Biochemist: A lysine stands out on one strand of our target, the polymer-forming cytoskeletal protein from Chloroflexota, and a nanobody's CDR3 loop lies against it.

Target: MFTRNVRPEPDAIEVVIGPRARFSGQLQCEASIRIDGVVDQGHIETPSNVIITETATVQCDIKARVVSIRGKFKGVIQAERVELLDGSQVAGVLNVNSFYMDETVVMRAAVNIRADASAEIKPPSPPANPNIPVVQEGKSTQTPTEPP

Starting nanobody: QVQLVESGGGSVQAGGSLRLSCAASGSTSSIKLNGWFRQAPGKEREGVAALITSDGSTYYADSVKGRFTVSLDNAKNTVYLQMNSLKPEDTALYYCAADNFASSSGLYEEFYDYWGQGTQVTVSA

Predicted structure:
């Protein structure tokens, strides 16, 4: 045995966009990403997790395994799972296999839930009608605000 | 802080044309995406056309491609929807919308923070 296995832990944080940072552009990495600051345009991709904390304001597209959101988000997410946590405000399109939302979340999003059968399934089309969010554990008492 | 007001709706016979206008006021320099939506009676609201302010890119629902054209007059802060070759199935309440985030997914209503009140378009056979 002549080589050491040097791989990041599956949930290791490789990139942090700090609370006073502003990022715009393409970001790709193999490990997880924490966002505390501003992302105002672009695309973020990782096979791992994206963590959007309560100080963050994020407008971009995301492809990841799990996206957890405590801050503000608008964009398109492609993920296995999205978790909308207390205090978050989320808009856009969520393309997921599973979805979680806390009681206090303000959401205006189309939630498209895939029956994931190992990558053969075509992504959802833009003209599809929005799905009604399924609240798994939360006590969401807010009826989604109808757009005019 | 954007206010939108539609105008130009009305009644027309099939094959006719109408032009809708959407006048924006307030913080109009922040607008990066403009959209037109419609809702027919008993149907869900659907995206019709969208325009990205920075590069003029346009997007259309398949049902209106070749017949409808979205355009922007920056000097007047006004977005237009030119509707030609109108069909009875185009009958709907038409809304303009705007947002501060540019997206090629502008036919999804969930992207839009700002909405007008709607203007009725009726196309008789």
């Amino acid at each position: 045995m002549f080589t050491r296995n040097v791989r990041p832990e599956p949930d290791a944080i490789e990139v942090v966009i700090g609370p006073r940072a502003r990022f715009s552009g393409q970001l790709q990495c193999e490990a997880s990403i924490r966002i505390d600051g501003v992302v105002d345009q672009g695309h973020i991709e990782t096979p791992s997790n994206v963590i959007i904390t309560e100080t963050a304001t994020v407008q971009c597209d995301i492809k990841a395994r799990v996206v957890s959101i405590r801050g503000k988000f608008k964009g398109v997410i492609q993920a296995e799972r999205v978790e909308l946590l207390d205090g978050s405000q989320v808009a856009g399109v969520l393309n997921v296999n599973s979805f979680y939302m806390d009681e206090t979340v303000v959401m205006r999003a189309a939630v498209n839930i895939r029956a994931d059968a190992s990558a053969e399934i075509k992504p959802p089309s833009p003209p599809a009608n929005p799905n009604i969010p399924v609240v798994q554990e939360g006590k969401s008492t807010q009826t989604p605000t109808e757009p005019p | 802080q954007v206010q939108l007001v539609e105008s130009g709706g009305g009644s027309v016979q099939a094959g006719g044309s109408l032009r809708l206008s959407c006048a924006a006021s307030g913080s109009t320099s922040s607008i990066k995406l403009n959209g037109w939506f419609r809702q027919a009676p008993g149907k869900e609201r659907e995206g019709v056309a969208a325009l990205i302010t920075s590069d003029g890119s346009t997007y259309y629902a398949d049902s209106v491609k070749g017949r409808f054209t979205v355009s922007l007059d920056n000097a007047k802060n006004t977005v237009y929807l030119q509707m030609n070759s109108l069909k009875p199935e185009d009958t709907a309440l038409y809304y303009c919308a705007a947002d501060n985030f540019a997206s090629s997914s502008g036919l999804y209503e969930e992207f839009y923070d700002y909405w007008g009140q709607g203007t009725q378009v009726t196309v008789s056979a």

Structural biologist: That is the target's Lys74, numbering each chain sequentially rather than by an antibody scheme. Every structure and binding outcome here is computed, not measured. Each trial alters the template, meaning the best nanobody so far.

Biochemist: The first trial is Ala102Tyr/Tyr108Arg. Ala102 makes a backbone hydrogen bond to target Gln41, and Tyr108 rests on target Val93. Gain, loss or wash?

Structural biologist: A large predicted loss, with no reliable docking. Crowding at 102 or charge beside the valine could be responsible.

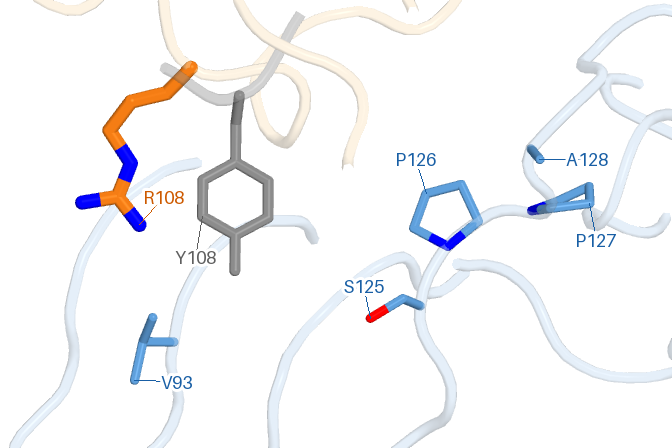
Tyr108Arg near target Val93 and Pro126, with the old side chain gray, the new one orange and target residues blue. Throughout, dashed lines are the polar contacts of just the one model drawn; the text counts only contacts that most of the models share.

Biochemist: Phe111 covers target Lys74, Gly75, Val76, Gly92 and Val93, with a backbone hydrogen bond to Lys74. Asp113 forms salt bridges with target Lys74 and Arg108. Is Phe111Asn/Asp113Ser an improvement?

Structural biologist: No, a long step backward in the prediction, leaving placement uncertain. Hydrophobic cover and charge pairing go together, so neither can be singled out.

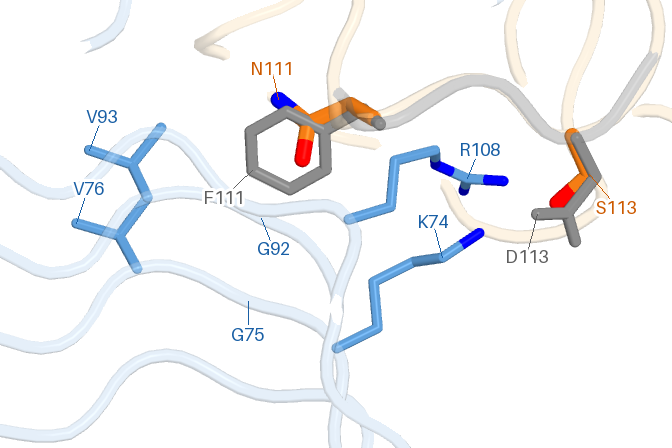
Phe111Asn/Asp113Ser laid onto the template's pose, near target Lys74, Val93 and Arg108.

Biochemist: Glu109 has no steady partner. Glu110 lies against target Gly92, Arg108 and Ala109, with a backbone hydrogen bond to that arginine. What is Glu109Arg/Glu110Ser likely to do to binding?

Structural biologist: Likely diminish it greatly; no convincing complex emerges. Glu110 had the contacts, making its loss the likelier cause.

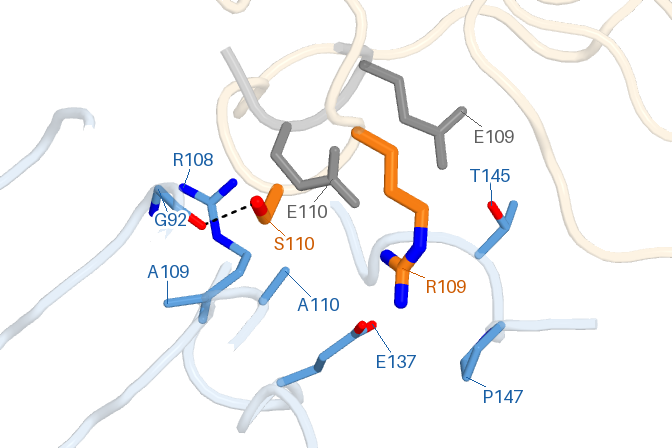
Glu109Arg/Glu110Ser near target Gly92, Arg108 and Ala109.

Biochemist: Phe101 spans target Gln41, Gln59, Cys60, Lys74 and Gly75. How does Phe101His compare with the template?

Structural biologist: It is predicted to bind worse. The nanobody shifts, histidine keeps only Gln59, and Ala102 loses its bond to Gln41. A smaller, more polar ring probably covers this patch poorly.

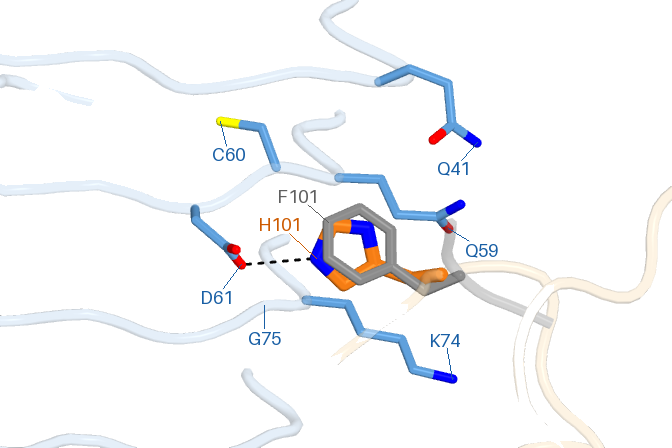
Phe101His near target Gln41, Gln59 and Lys74.

Biochemist: I only want changes that help. Does Glu110Trp qualify, replacing the glutamate against target Gly92 and Arg108?

Structural biologist: It doesn't; predicted binding drops sharply, with no dependable pose. The indole may be too bulky, and it removes a negative charge near the arginine.

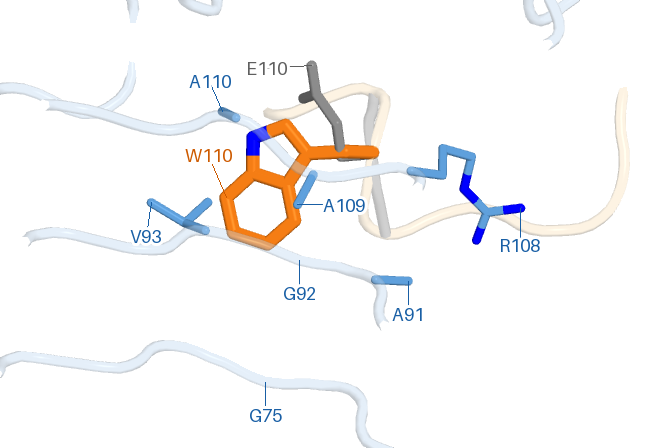
Glu110Trp laid onto the template's pose, near target Gly92, Arg108 and Ala109.

Biochemist: Briefly, how does Glu110Lys, at that same contact, change binding?

Structural biologist: It badly erodes predicted binding, and docking is again unresolved. Lysine is slender, so charge near target Arg108 may matter beyond bulk.

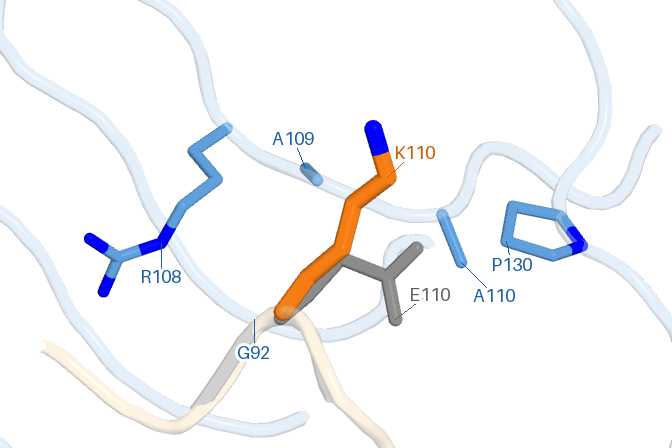
Glu110Lys laid onto the template's pose, near target Gly92, Arg108 and Ala110.

Biochemist: Glu109Ile replaces the glutamate without a steady partner. Gain, loss or wash?

Structural biologist: A predicted gain, and it becomes the template. The pose moves, but isoleucine only grazes target Thr145, so the contacts don't explain the improvement.

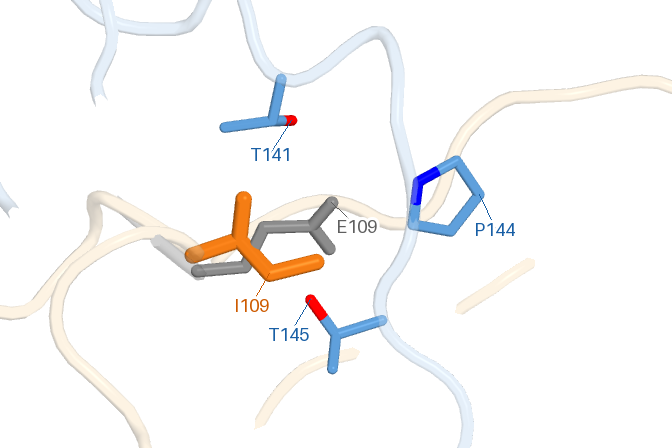
Glu109Ile near target Pro144 and Thr145, with the old binder laid onto the new pose.

Biochemist: Tyr108 now rests on target Val93 and Ala110. Does Tyr108Asp improve things?

Structural biologist: No, it is computed to be far worse, without a credible pose. A short, charged side chain presumably suits those nonpolar residues poorly.

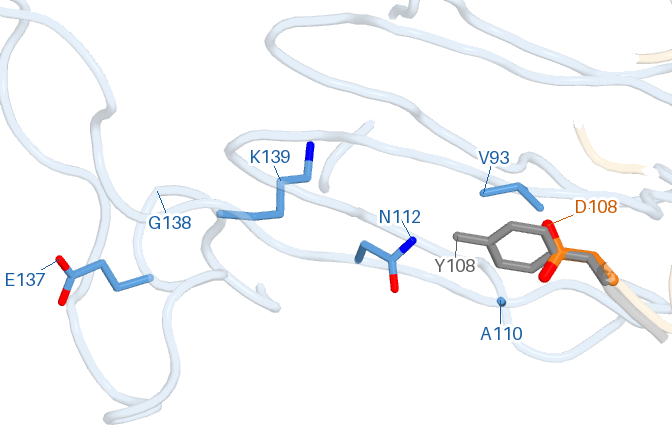
Tyr108Asp near target Val93, Ala110 and Asn112.

Biochemist: What is Phe111Met likely to do? That ring covers the target's Lys74 to Val76, Gly92 and Val93.

Structural biologist: Likely enhance binding, so it joins Ile109 in the template. The nanobody repositions, and methionine packs only against Gly92. A flexible hydrophobic chain may settle more easily, but the shrunken contacts don't account for the gain.

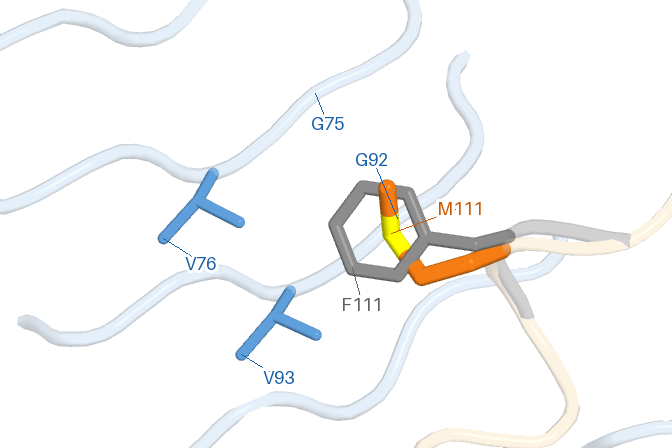
Phe111Met near target Gly75, Val76, Gly92 and Val93, with the old binder laid onto the new pose.

Biochemist: Ser103 just brushes target Val76. How does Ser103Thr compare?

Structural biologist: It is expected to bind worse. Threonine skims target Asp61 and Val76, and in the shifted pose Met111 gains contact with Gly75 and a backbone hydrogen bond to Lys74. Those additions leave the decline unexplained.

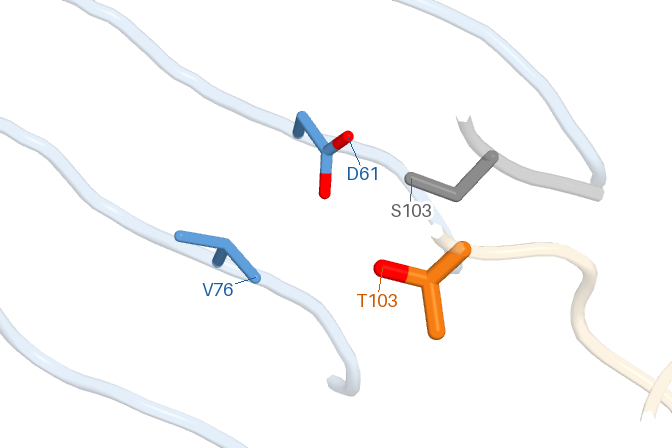
Ser103Thr near target Asp61 and Val76.

Biochemist: Tyr112 lightly touches target Arg108, and Tyr114 has no steady contact. Does Tyr112Leu/Tyr114Lys qualify as helpful?

Structural biologist: It doesn't; modelled binding falls steeply, with no trustworthy placement. Such sparse contacts don't explain that, though these rings might support the loop's shape.

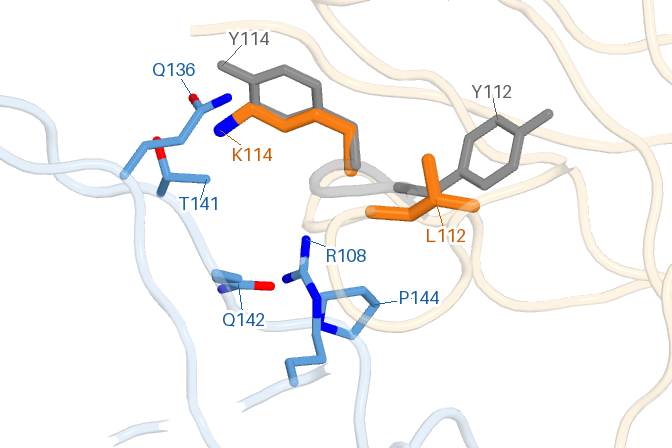
Tyr112Leu/Tyr114Lys laid onto the template's pose, near target Arg108 and Gln136.

Biochemist: Besides touching target Val93 and Ala110, Tyr108 now hydrogen-bonds to target Asn112. How does Tyr108Phe change binding?

Structural biologist: It erodes predicted binding. The pose shifts, the ring keeps both nonpolar partners, and Met111 picks up Gly75. But the bond to Asn112 disappears, suggesting that the hydroxyl contributes.

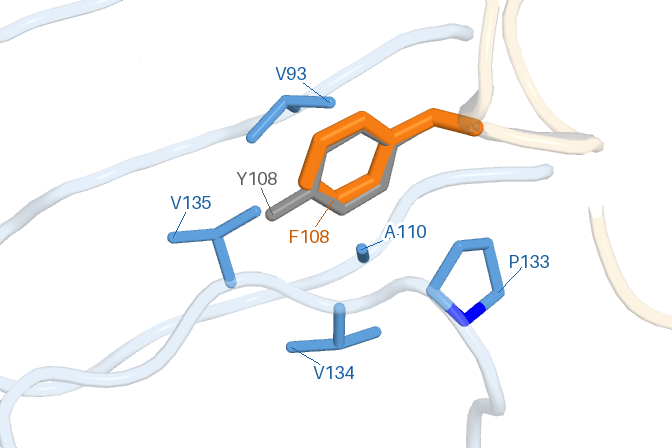
Tyr108Phe near target Val93 and Ala110, with the old binder laid onto the new pose.

Biochemist: Asp99 lies against target Lys74 in a salt bridge, while Ser105 grazes target Val76 and Val93. Asp99Gly/Ser105Arg: gain, loss or wash?

Structural biologist: A large predicted loss. Glycine hardly reaches Lys74, arginine leans on Val76, and Glu110 loses its bond to target Arg108. In the shifted pose, nanobody Asn100 bonds to target Gln41 and Gln59, and nanobody Arg45 meets target Ile132. The missing salt bridge is a plausible cause, but the two changes aren't separated.

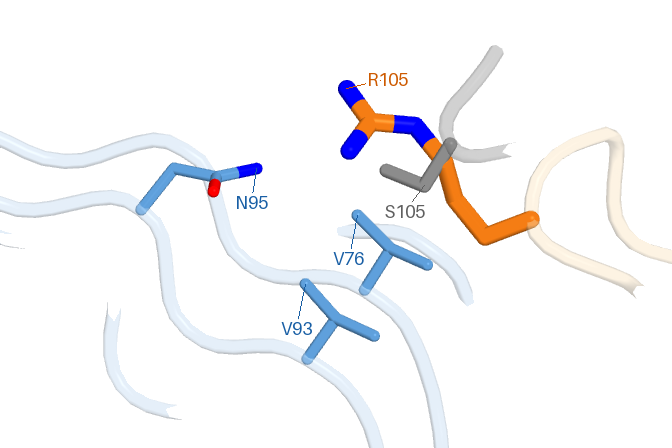
Ser105Arg near target Val76, Val93 and Asn95.

Biochemist: Is Tyr108Trp an improvement on the tyrosine that contacts target Val93, Ala110 and Asn112?

Structural biologist: No, a big predicted step backward. Tryptophan still meets Val93 and Ala110, but the pose moves and the hydrogen bond is gone. Since it fares worse than phenylalanine, size probably adds a penalty.

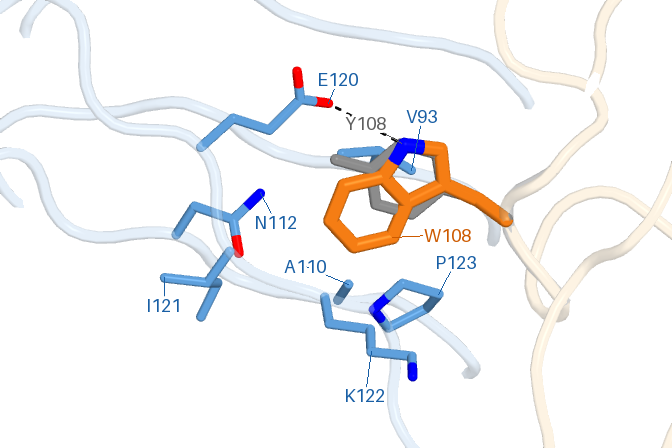
Tyr108Trp near target Val93, Ala110 and Asn112, with the old binder laid onto the new pose.

Biochemist: Asp113 bridges target Lys74 and Arg108. What should I expect from Asp113Glu?

Structural biologist: Likely diminished binding. The nanobody shifts, and both salt bridges fade to glancing contacts. The charge is unchanged, so the extra methylene probably misplaces the carboxylate.

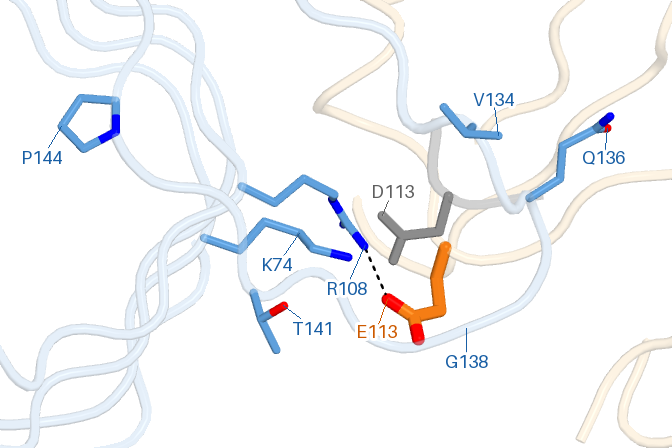
Asp113Glu near target Lys74 and Arg108.

Biochemist: Phe101 still spans the patch around target Gln41, Gln59 and Lys74. How does Phe101Gly compare?

Structural biologist: It is predicted to bind far worse. Glycine scarcely meets Gln59, the pose moves, Asp99 stops packing against Lys74, and Ala102 loses its bond to Gln41. A side chain here seems to steady its neighbours.

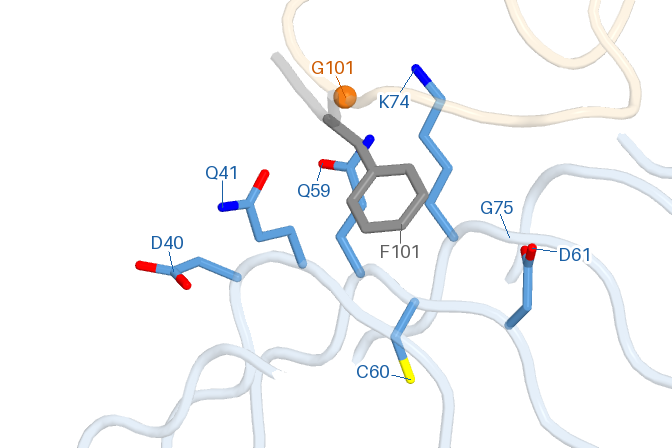
Phe101Gly near target Gln41, Gln59, Cys60 and Lys74.

Biochemist: Glu110 contacts target Gly92, Arg108, Ala109 and now Ala110. Does Glu110Arg qualify?

Structural biologist: It doesn't; computed binding falls sharply, with no settled pose. As with lysine, repulsion from target Arg108 is plausible, although glutamate shows no salt bridge there.

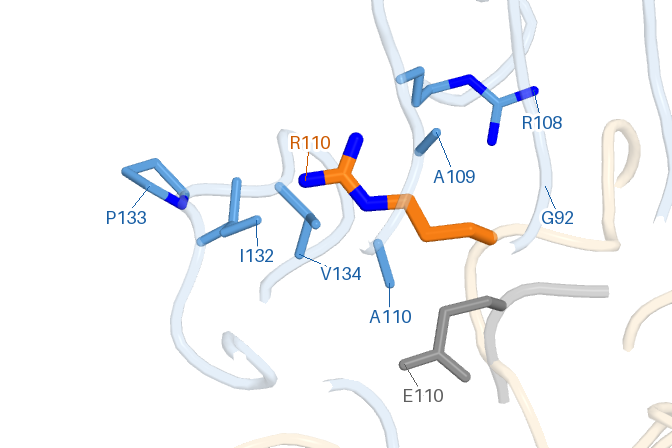
Glu110Arg near target Gly92, Arg108, Ala109 and Ala110.

Biochemist: How does Phe101Leu/Ile109Lys change binding? Phe101 covers its Gln41 to Gly75 patch on the target, and Ile109 has no steady partner.

Structural biologist: It boosts predicted binding, and both changes stay. Leucine keeps Gln41, Gln59 and Lys74, while Lys109 finds no steady contact. With the pose shifted, Asn100 gains a backbone hydrogen bond to target Gln41 and Met111 adds target Gly75 and Val76, though Asp99 loses its packing against Lys74. Leucine may supply enough hydrophobic bulk while letting the loop resettle, but neither change can take sole credit.

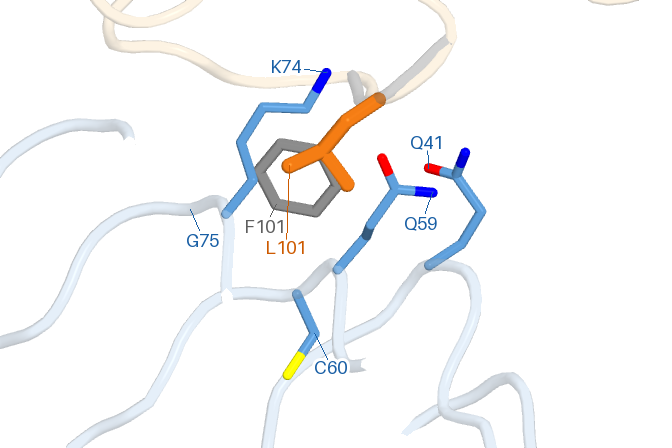
Phe101Leu near target Gln41, Gln59 and Lys74, with the old binder laid onto the new pose.

Biochemist: Which design comes out best overall?

Structural biologist: That last one, carrying Phe101Leu/Glu109Lys/Phe111Met. It is predicted to bind far better than the start, with a confidently modelled interface.

Final nanobody: QVQLVESGGGSVQAGGSLRLSCAASGSTSSIKLNGWFRQAPGKEREGVAALITSDGSTYYADSVKGRFTVSLDNAKNTVYLQMNSLKPEDTALYYCAADNLASSSGLYKEMYDYWGQGTQVTVSA

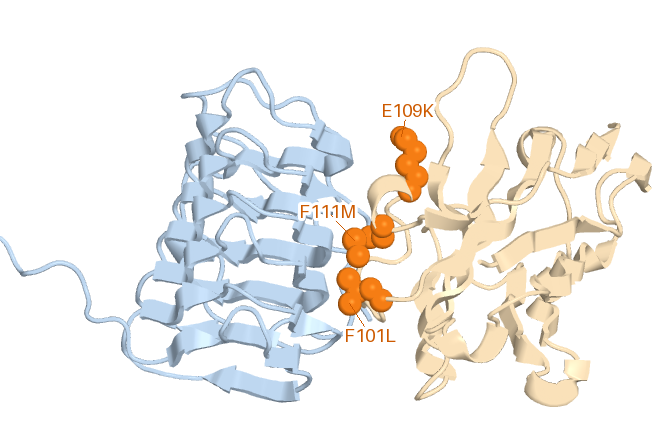
The final complex, with the target pale blue, the binder pale orange and side chains that differ from the start as orange spheres.

Biochemist: So what does this target want from a binder?

Structural biologist: The predictions favor a CDR3 that combines acidic and hydrophobic side chains. Asp99 pairs with target Lys74, and the short Asp113 with both Lys74 and Arg108. Position 101 suits a hydrophobic residue, phenylalanine or leucine, over target Gln41, Gln59 and Lys74. Methionine is favored at 111, across target Gly75, Val76, Gly92 and Val93. Tyrosine does best at 108, on target Val93 and Ala110, although its bond to Asn112 is absent from the final model.

Glutamate is favored at 110, whereas 109 accepts isoleucine or lysine. Backbone hydrogen bonds complete the interface, from Asn100 and Ala102 to target Gln41, and from Glu110 and Tyr112 to target Arg108. The predictions argue against positive charge or a large ring at 110, charge or extra bulk at 108, glycine or histidine at 101, threonine at 103, and a longer acid at 113.